A loop glutamate, approached by a cluster of polar antibody side chains, marks the site studied here on the DUF551 domain-containing protein of Morganella morganii. The binder is an antibody Fv, numbered sequentially along each chain. All structures are models, and every outcome rests on predicted interface scores, with no affinity measured.

Target sequence: MNTNMVRLRKDTAPGRPEFAADCRTRHRQKEMKMEWIKCSEKMPEDRSGVLLWDADIEEVISGHYSHKTQLFYHHGHLIENEITHWCMPPQPPDGG

Starting design: VH: QVQLQQPGTELVKPGASVKLSCKASGYTDKKYNVHWVKQRPGQGLEWIGHINFSSDRINYNEKFKRMATLTVDKSSSTAYMQLSSLTSEDSAVYYCARHTVSPREGSTYWGQGTSVTVSS VL: EIQMTQTTSSLSASLGDRVTISCRASQDVFLFINWYQQKPDGTVKLLIYYTDKLESGVPSRFSGSGSGTDYSLTISNLEQEDIATYFCQQYVGFQPTFGGGTKLEIK

The two are predicted to dock like this:
């Protein structure tokens, strides 16, 4: 299982312990971590753009899931490889 | 430029086996699937199966599973299909084709095909 | 398995003509249709994927359309190099299947 994606958005570290008491909801929203979701547990929403773990080539690729065919695609091409995990991509960078 | 090289012809006796090759050139990586497709004279195309060049994971058309065996040799960039217990119905052109979703190199390229003749 | 049917096995047309090649699936294929060109020397190329998207390097005189079970490849302004057999192929399931092909000749 690849967990590299869990370290996104570390530059806004309000990770101070004192917020754990009653600020947990705000902390989680502010420091939401992206976690790989197993395809065996849950599939993405139909045609939602997602990041995929391609277990055949051991790379992260982009694509979407079709609930009609129960297969993954990238720009109209079938992804024939074994996709074991997915996650939502990070938000676009700030307009900076 | 991507190229898939296949021998032009193979002559085989009934009941024997043949091992067909498909050599890739022009690629910088080996992260693709190799498909095999059968075409009898004047007939359509039948998908036999595919093998992932990186993982060796294979999917077969059930119709061919008992006679076809797919392998890869990463050091020579060559995919192989062995066909066993051949009959005259196995005389056909056999194509290999490469498929990937990589944006750099396109999605699908075909070899020129190998004409297999099974004769007594 | 999903059967792909091209009822027209051969077709003759003149240079400059517009021709349409039809393909019917035995069930909905949700636009997951490829079109291939097989030249007389046996060379095969992908022309169209996902019903109507041109593969890189394919002339714009080739186009695709369809939905549900009925799909078409259209070739406008026929050229000599378009002499070939054209195949449709579905990829909605694990096992792709092909139509029987339509042989195009130019008179």
């Amino acid at each position: 299982m690849n967990t590299n994606m869990v370290r996104l958005r570390k530059d806004t570290a309000p990770g101070r312990p004192e917020f754990a008491a009653d600020c947990r909801t705000r902390h989680r929203q502010k420091e939401m971590k992206m976690e790989w979701i197993k395809c065996s547990e849950k599939m993405p929403e139909d045609r939602s753009g997602v990041l995929l773990w391609d277990a055949d080539i051991e790379e992260v690729i982009s694509g979407h899931y079709s609930h009609k065919t129960q297969l993954f695609y990238h720009h109209g091409h079938l992804i024939e490889n074994e996709i074991t995990h997915w996650c939502m991509p990070p938000q676009p960078p700030d307009g900076g | 430029q991507v190229q898939l090289q296949q021998p032009g012809t193979e002559l085989v006796k009934p009941g024997a086996s043949v091992k067909l090759s498909c050599k890739a050139s022009g690629y910088t990586d080996k992260k693709y699937n190799v498909h095999w497709v059968k075409q009898r004279p004047g007939q359509g195309l039948e998908w036999i199966g595919h093998i992932n060049f990186s993982s060796d994971r294979i999917n077969y058309n059930e119709k061919f599973k008992r006679m076809a065996t797919l392998t890869v040799d990463k050091s020579s960039s060559t995919a192989y299909m062995q066909l066993s217990s051949l009959t005259s119905e196995d005389s056909a052109v056999y194509y290999c084709a490469r498929h990937t979703v990589s944006p750099r190199e396109g999605s699908t390229y075909w070899g020129q095909g190998t004409s297999v003749t099974v004769s007594s | 398995e999903i059967q792909m049917t091209q009822t027209t096995s051969s077709l003759s047309a003149s240079l400059g003509d517009r021709v349409t090649i039809s393909c019917r699936a035995s069930q909905d294929v949700f636009l997951f249709i490829n079109w291939y060109q097989q030249k007389p020397d046996g060379t095969v190329k992908l022309l169209i994927y996902y019903t109507d998207k041109l593969e890189s390097g394919v002339p714009s005189r080739f186009s695709g359309s369809g939905s549900g079970t009925d799909y078409s490849l259209t070739i406008s302004n026929l050229e000599q190099e378009d002499i070939a057999t054209y195949f449709c192929q579905q990829y909605v399931g694990f096992q792709p299947t092909f139509g029987g092909g339509t042989k195009l000749e130019i008179k």

That glutamate, target Glu80, initially meets heavy Asn33, His35, His50 and His99. The heavy chain also covers an acidic stretch around target Asp56 and Glu59, while the light chain lies along target Lys68 to Leu78. Each variant is compared with the incumbent, the best design up to that point.

## Variant 1

Heavy His99Tyr with light Tyr91Asp leaves the score essentially unchanged. In CDR-H3, Tyr99 still rests against target Glu80, but hydrogen-bonds to the target Leu78 backbone instead. In CDR-L3, Asp91 gives up the ring's contact with target Tyr73 and the bond to target Gly76, while keeping its backbone bond to Tyr73. Neither substitution is retained.

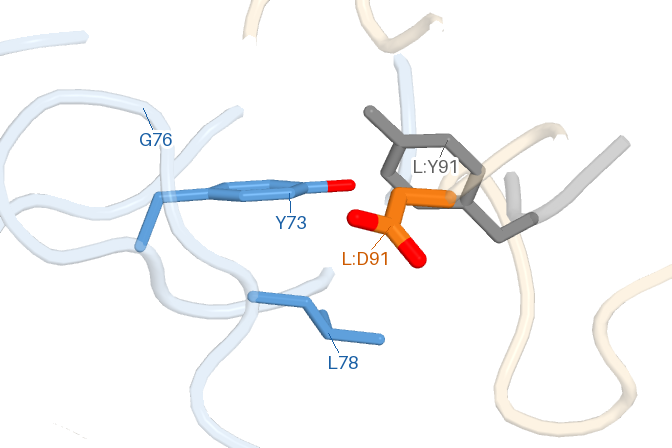
Light Tyr91Asp near target Tyr73, Gly76 and Leu78, with the old side chain gray, the new one orange and target residues blue. Dashes in these pictures mark polar contacts in a single prediction; the text follows the consensus of the predictions, so the two can differ.

## Variant 2

The combination of heavy Asn33Arg and light Phe30Ser scores far below the incumbent. No reliable binding geometry emerges. Asn33, in CDR-H1, had hydrogen-bonded to target Glu80 and Asn81, and Phe30, in CDR-L1, had lain against target Lys68. Arginine may be too long for a compact polar site, though the lost ring could also matter.

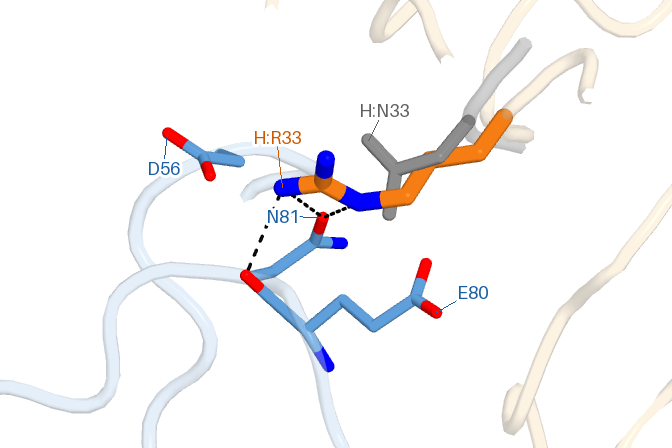
Heavy Asn33Arg with target Asp56, Glu80 and Asn81.

## Variant 3

With heavy Arg57Lys and His99Trp, predicted affinity falls sharply. Lys57, in CDR-H2, forms salt bridges with target Asp56 and Glu82 but lacks arginine's hydrogen bond to the target Glu80 backbone. Trp99 only grazes Glu80, which histidine had hydrogen-bonded. Heavy Asn52 and Ser55 also lose interactions with Asp56, suggesting that conserving charge cannot make up for a disturbed polar network.

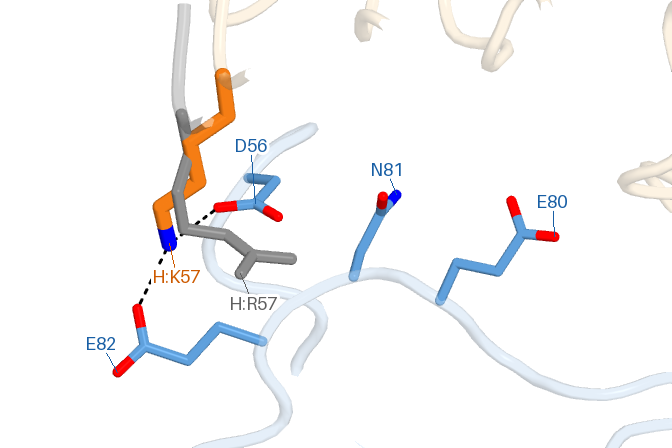
Heavy Arg57Lys with target Asp56, Glu80, Asn81 and Glu82.

## Variant 4

Heavy Ser55Thr, light Phe32Glu and light Tyr49Gln together are computed to be highly unfavorable. The complex cannot be modelled with confidence. Previously, Ser55 hydrogen-bonded to target Asp56, Phe32 lay against target Thr69 and Tyr73, and framework Tyr49 met target His77. Replacing these broad rings with flexible polar side chains plausibly removes needed surface, and adds negative charge near an acidic site.

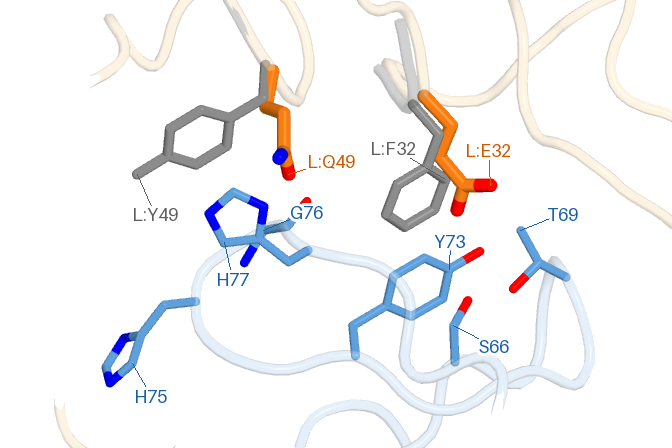
Light Phe32Glu and Tyr49Gln, laid onto the earlier pose, with target Ser66, Thr69, Tyr73, His75, Gly76 and His77.

## Variant 5

Pairing heavy Ser54Arg with light Tyr91Asp scores above the incumbent. Ser54, in CDR-H2, simply touched target Ile57. Arginine keeps that contact, hydrogen-bonds to the target Asp56 backbone and reaches target Glu58 for a salt bridge. Asp91 behaves as in variant 1, so the long cation on this acidic stretch is the likelier source of the gain, although it is not tested alone. Both substitutions are carried forward.

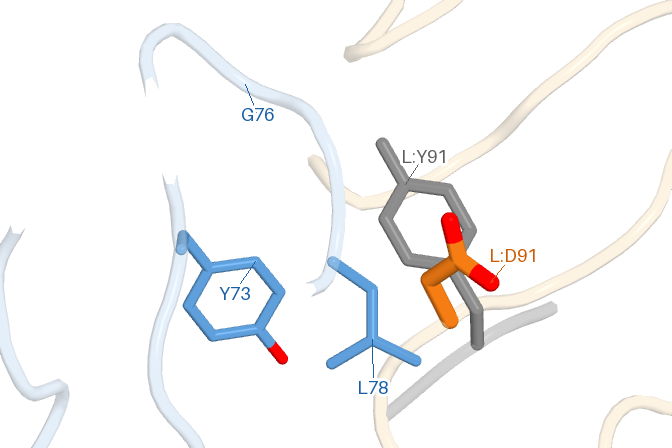
Light Tyr91Asp with target Tyr73, Gly76 and Leu78.

## Variant 6

Heavy Asn52Gly, light Tyr50Met and light Asp91Ser yield a markedly inferior score. Glycine abandons asparagine's contacts with target Asp56 and Asn81. Met50, in CDR-L2, adds target His64 to the existing Gly76 contact, and Ser91 bonds to the Gly76 backbone instead of target Tyr73. The antibody shifts, and heavy Asn33 releases Asn81, so the damage appears distributed across the interface.

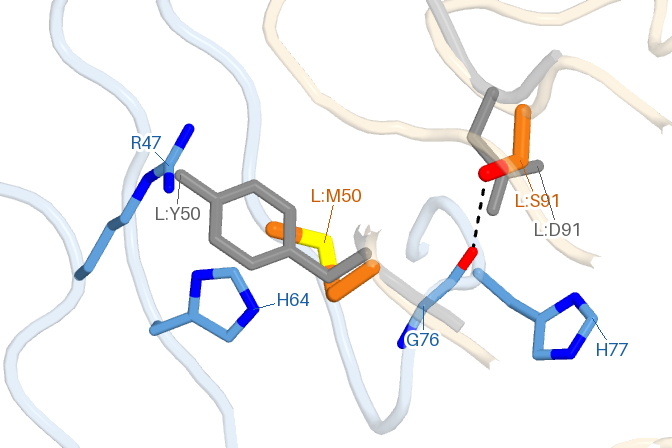
Light Asp91Ser and Tyr50Met with target Arg47, His64, Gly76 and His77, the old binder laid onto the new pose.

## Variant 7

Introducing heavy Ser55Thr and Pro103Phe is expected to reduce affinity substantially. Thr55 stays against target Asp56 without serine's hydrogen bond, and heavy Arg57 loses target Glu82. Phe103 reaches target Ser62, whereas proline had no persistent contact. Proline restricts backbone motion, so its removal may alter CDR-H3 in ways the contacts do not reveal.

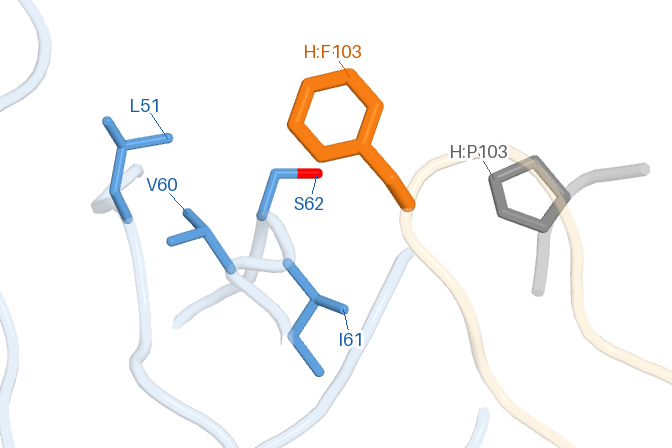
Heavy Pro103Phe with target Leu51, Val60, Ile61 and Ser62, the old binder laid onto the new pose.

## Variant 8

A variant carrying heavy Asn33Ile, light Tyr50Arg and light Asp91Leu scores far below the incumbent. Its placement on the target is uncertain. Isoleucine cannot reproduce asparagine's hydrogen bonds to target Glu80 and Asn81. The other substitutions replace a ring against target Gly76 and a small side chain against target Leu78, and any of these changes could contribute.

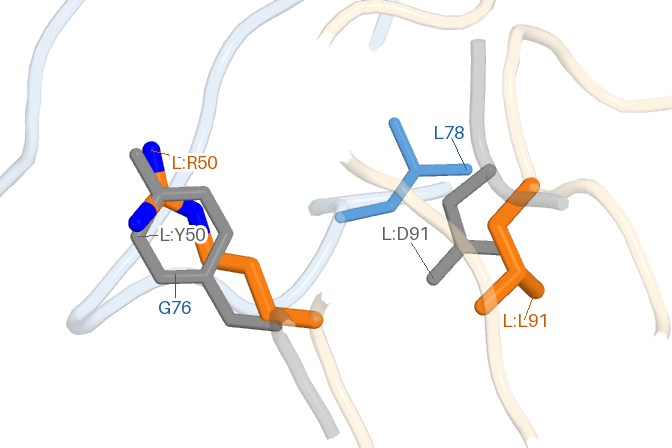
Light Asp91Leu and Tyr50Arg with target Gly76 and Leu78.

## Variant 9

Heavy Arg57Asp, combined with light Tyr49His and Tyr50Trp, is computed to be strongly unfavorable. No dependable complex is obtained. Arg57 had paired with target Asp56 and touched target Glu82, so an aspartate here would probably be repelled. The rings that covered target Gly76 and His77 change too, which prevents assigning the loss to charge alone.

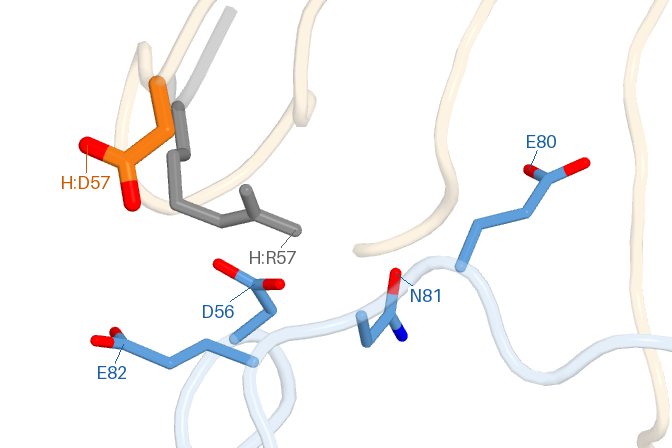
Heavy Arg57Asp, laid onto the earlier pose, with target Asp56, Glu80, Asn81 and Glu82.

## Variant 10

After heavy Asn52His and Arg104Asp, predicted affinity holds about level. His52 maintains contact with target Asp56 but drops the hydrogen bond to target Asn81, which therefore seems dispensable in this setting. Heavy position 104 has no stable target contact before or after, which may explain why its charge reversal is tolerated. The incumbent stands.

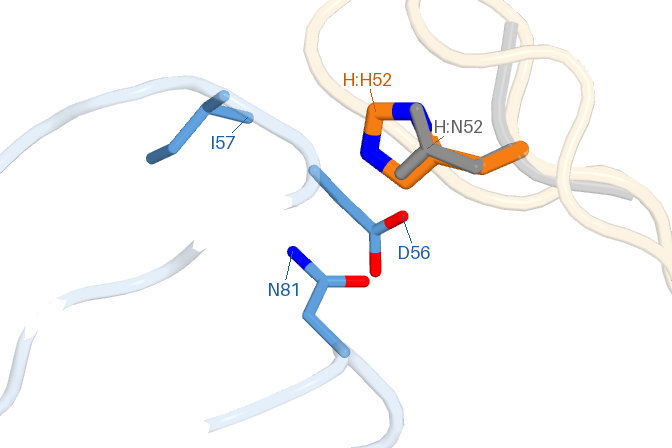
Heavy Asn52His with target Asp56, Ile57 and Asn81.

## Variant 11

Heavy His35Asn, heavy His50Arg and light Phe32Tyr are jointly expected to enhance affinity. Asn35 preserves the hydrogen bond to target Glu80, while Arg50, in CDR-H2, adds a salt bridge where histidine merely made contact. Tyr32 keeps its ring against target Thr69 and Tyr73 and gains a hydrogen bond to target His64. Adding polar partners while preserving existing contacts plausibly explains the gain, though individual shares are unknown. All three enter the incumbent.

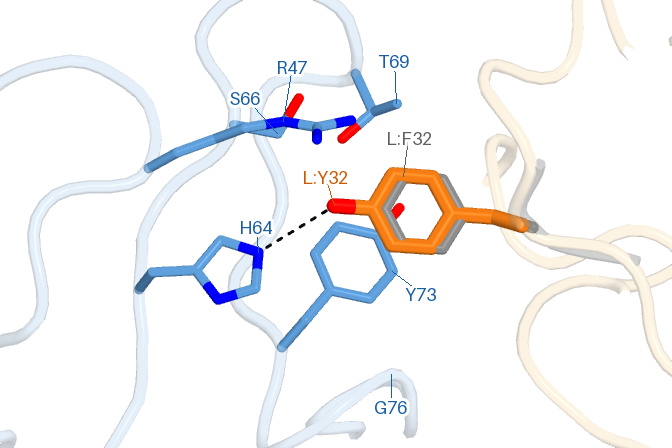
Light Phe32Tyr with target Arg47, His64, Ser66, Thr69, Tyr73 and Gly76.

## Variant 12

The set of heavy Ser55Asn, heavy Ser107His and light Tyr50Thr is inferior by the score. Asn55 preserves the hydrogen bond to target Asp56, and His107 meets target His77 more fully than serine did. Thr50 bonds to the target Gly76 backbone but forfeits tyrosine's contact with that residue and its hydrogen bond to target Arg47. Light Phe30 also leaves target Thr69. Reduced light-chain coverage is a reasonable explanation.

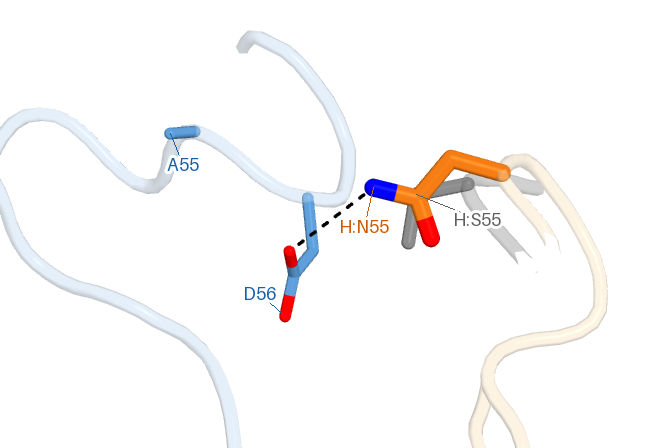
Heavy Ser55Asn with target Ala55 and Asp56.

## Variant 13

With heavy Arg50Pro, light Phe30Tyr and light Glu55Asp, predicted affinity falls. Proline touches target Glu80 but cannot form the salt bridge, and heavy His99 loses some contact with the same residue. Tyr30 keeps target Lys68 but not Thr69, while light position 55 remains marginal to target His77. Poorer complementarity to Glu80 is the likeliest cause.

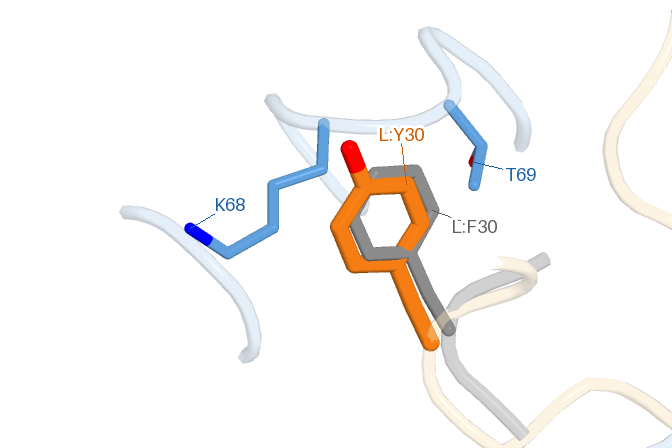
Light Phe30Tyr with target Lys68 and Thr69.

## Variant 14

Heavy Gly106Ser with light Gly93Ser proves superior by the score. Ser106, in CDR-H3, contacts target His77, which glycine did not, whereas Ser93, in CDR-L3, only brushes target Met1, Leu71 and Leu78. Heavy Val101 gains His77, heavy Pro103 gains target Glu59, and heavy Lys31 bonds to the target Ile57 backbone, although heavy Asn35 releases Glu80. Replacing flexible glycines may help settle the loops. Both serines are carried forward.

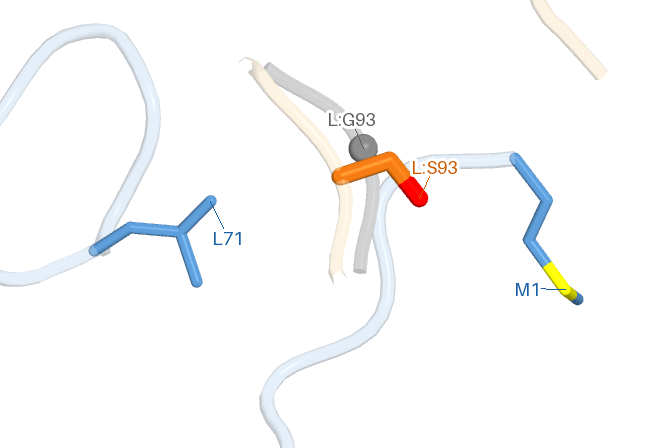
Light Gly93Ser with target Met1 and Leu71, the old binder laid onto the new pose.

## Variant 15

Heavy Val101Ile, light Phe30Leu and light Phe94Ala score on a par with the incumbent. Ile101 adds target Ile79 to valine's contacts with His74 and His77, and heavy Asn35 regains Glu80. Leu30 keeps target Lys68 but loses Thr69, and Ala94 largely vacates the surface at target Leu71 and Glu80. Gains and losses may cancel, and the substitutions are not adopted.

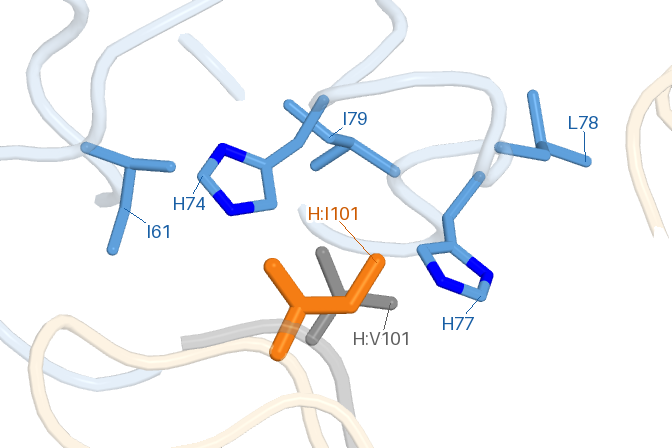
Heavy Val101Ile with target Ile61, His74, His77, Leu78 and Ile79.

## Variant 16

Under heavy Asn52Asp and Val101Asn, predicted affinity falls steeply. Asp52 keeps the bond to target Asn81 but leaves target Asp56, consistent with like charges repelling. Asn101 abandons target His77 and hydrogen-bonds to target His74 and the Ser62 backbone. The antibody moves, and heavy Asn33 loses its bonds to Glu80 and Asn81, so the new polar contacts apparently come at the expense of central ones.

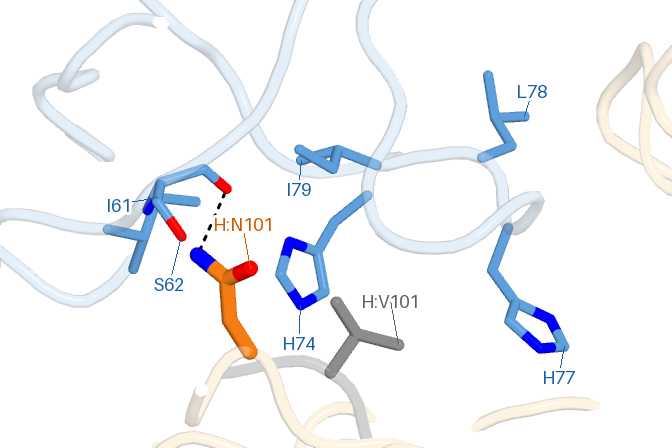
Heavy Val101Asn with target Ile61, Ser62, His74, His77, Leu78 and Ile79.

## Variant 17

Heavy Ser55Thr, Val101Ile and Ser102Thr are computed to be roughly neutral. Thr55 again lacks the hydrogen bond to target Asp56. Ile101 extends to target Ile79, and Thr102 firms up a glancing contact with target Ile57, while heavy Ser106 loses target His77. The tolerance of Thr55 here hints that Pro103Phe drove the loss in variant 7, although the backgrounds differ. The incumbent is kept.

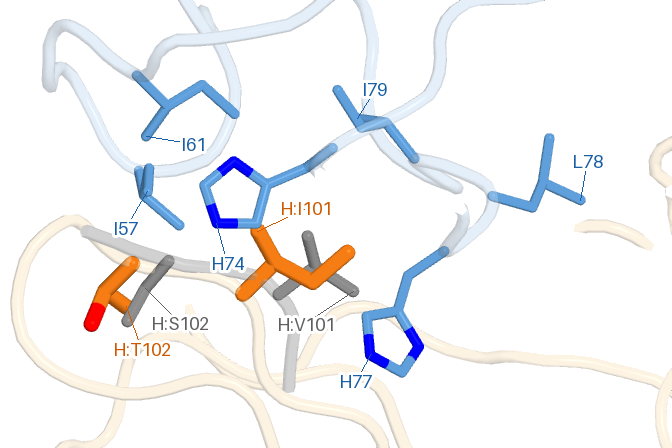
Heavy Val101Ile and Ser102Thr with target Ile57, Ile61, His74, His77, Leu78 and Ile79.

## Variant 18

Heavy Asn33Arg with light Tyr50Met scores far below the incumbent. Arg33 forms a salt bridge with target Asp56 and bonds to the Glu80 backbone, replacing asparagine's bonds to Glu80 and Asn81. Heavy Asn52 rearranges and releases Asn81. Met50 stays against target Gly76 but loses the hydrogen bond to target Arg47. The added salt bridge evidently does not offset these changes.

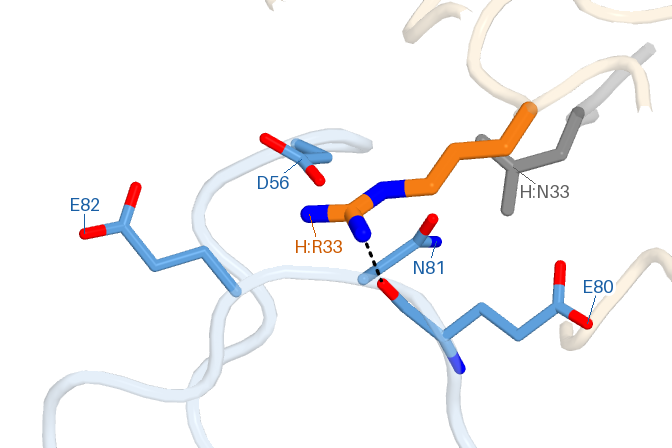
Heavy Asn33Arg with target Asp56, Glu80, Asn81 and Glu82.

## The final design and the target's preferences

Variant 14 is the best design overall, scoring far above the start with a confidently predicted interface. It carries heavy His35Asn, His50Arg, Ser54Arg and Gly106Ser, with light Phe32Tyr, Tyr91Asp and Gly93Ser.

Final design: VH: QVQLQQPGTELVKPGASVKLSCKASGYTDKKYNVNWVKQRPGQGLEWIGRINFRSDRINYNEKFKRMATLTVDKSSSTAYMQLSSLTSEDSAVYYCARHTVSPRESSTYWGQGTSVTVSS VL: EIQMTQTTSSLSASLGDRVTISCRASQDVFLYINWYQQKPDGTVKLLIYYTDKLESGVPSRFSGSGSGTDYSLTISNLEQEDIATYFCQQDVSFQPTFGGGTKLEIK

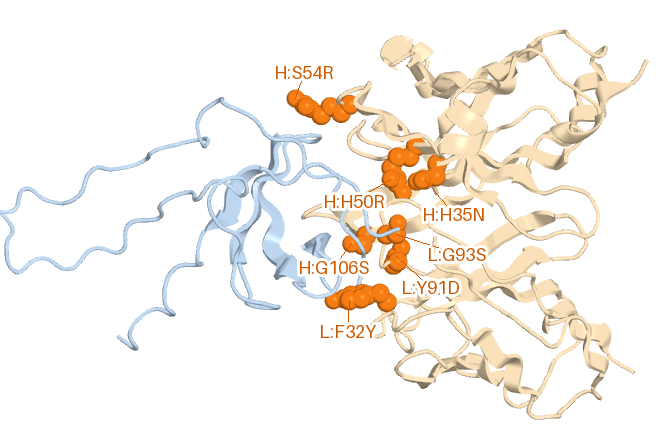
The whole final complex, with the target pale blue, the binder pale orange and side chains that differ from the start as orange spheres.

The predictions favor a heavy chain that answers the target's acids with well-placed cations: Arg50 at Glu80, Arg54 at Glu58, Arg57 at Asp56 and Lys31 at Glu59. Among these they favor compact hydrogen-bonding residues, especially heavy Asn33 at target Glu80 and Asn81, supported by heavy His99. Heavy position 101 suits valine or isoleucine against target His74 and His77.

On the light chain, they favor aromatic coverage: Tyr32 at target His64, Thr69 and Tyr73, and Tyr49 and Tyr50 around target Gly76 and His77, with Tyr50 also reaching target Arg47. Light position 91 accommodates tyrosine or aspartate, each keeping the backbone bond to target Tyr73.

Because every variant combines substitutions, these preferences remain inferences. The predictions argue against acids at heavy 52 or 57 near target Asp56, arginine or isoleucine at heavy 33, and loss of the salt bridge at heavy 50. They also disfavor replacing light Tyr50, or adding contacts that draw the antibody away from target Glu80 and Asn81.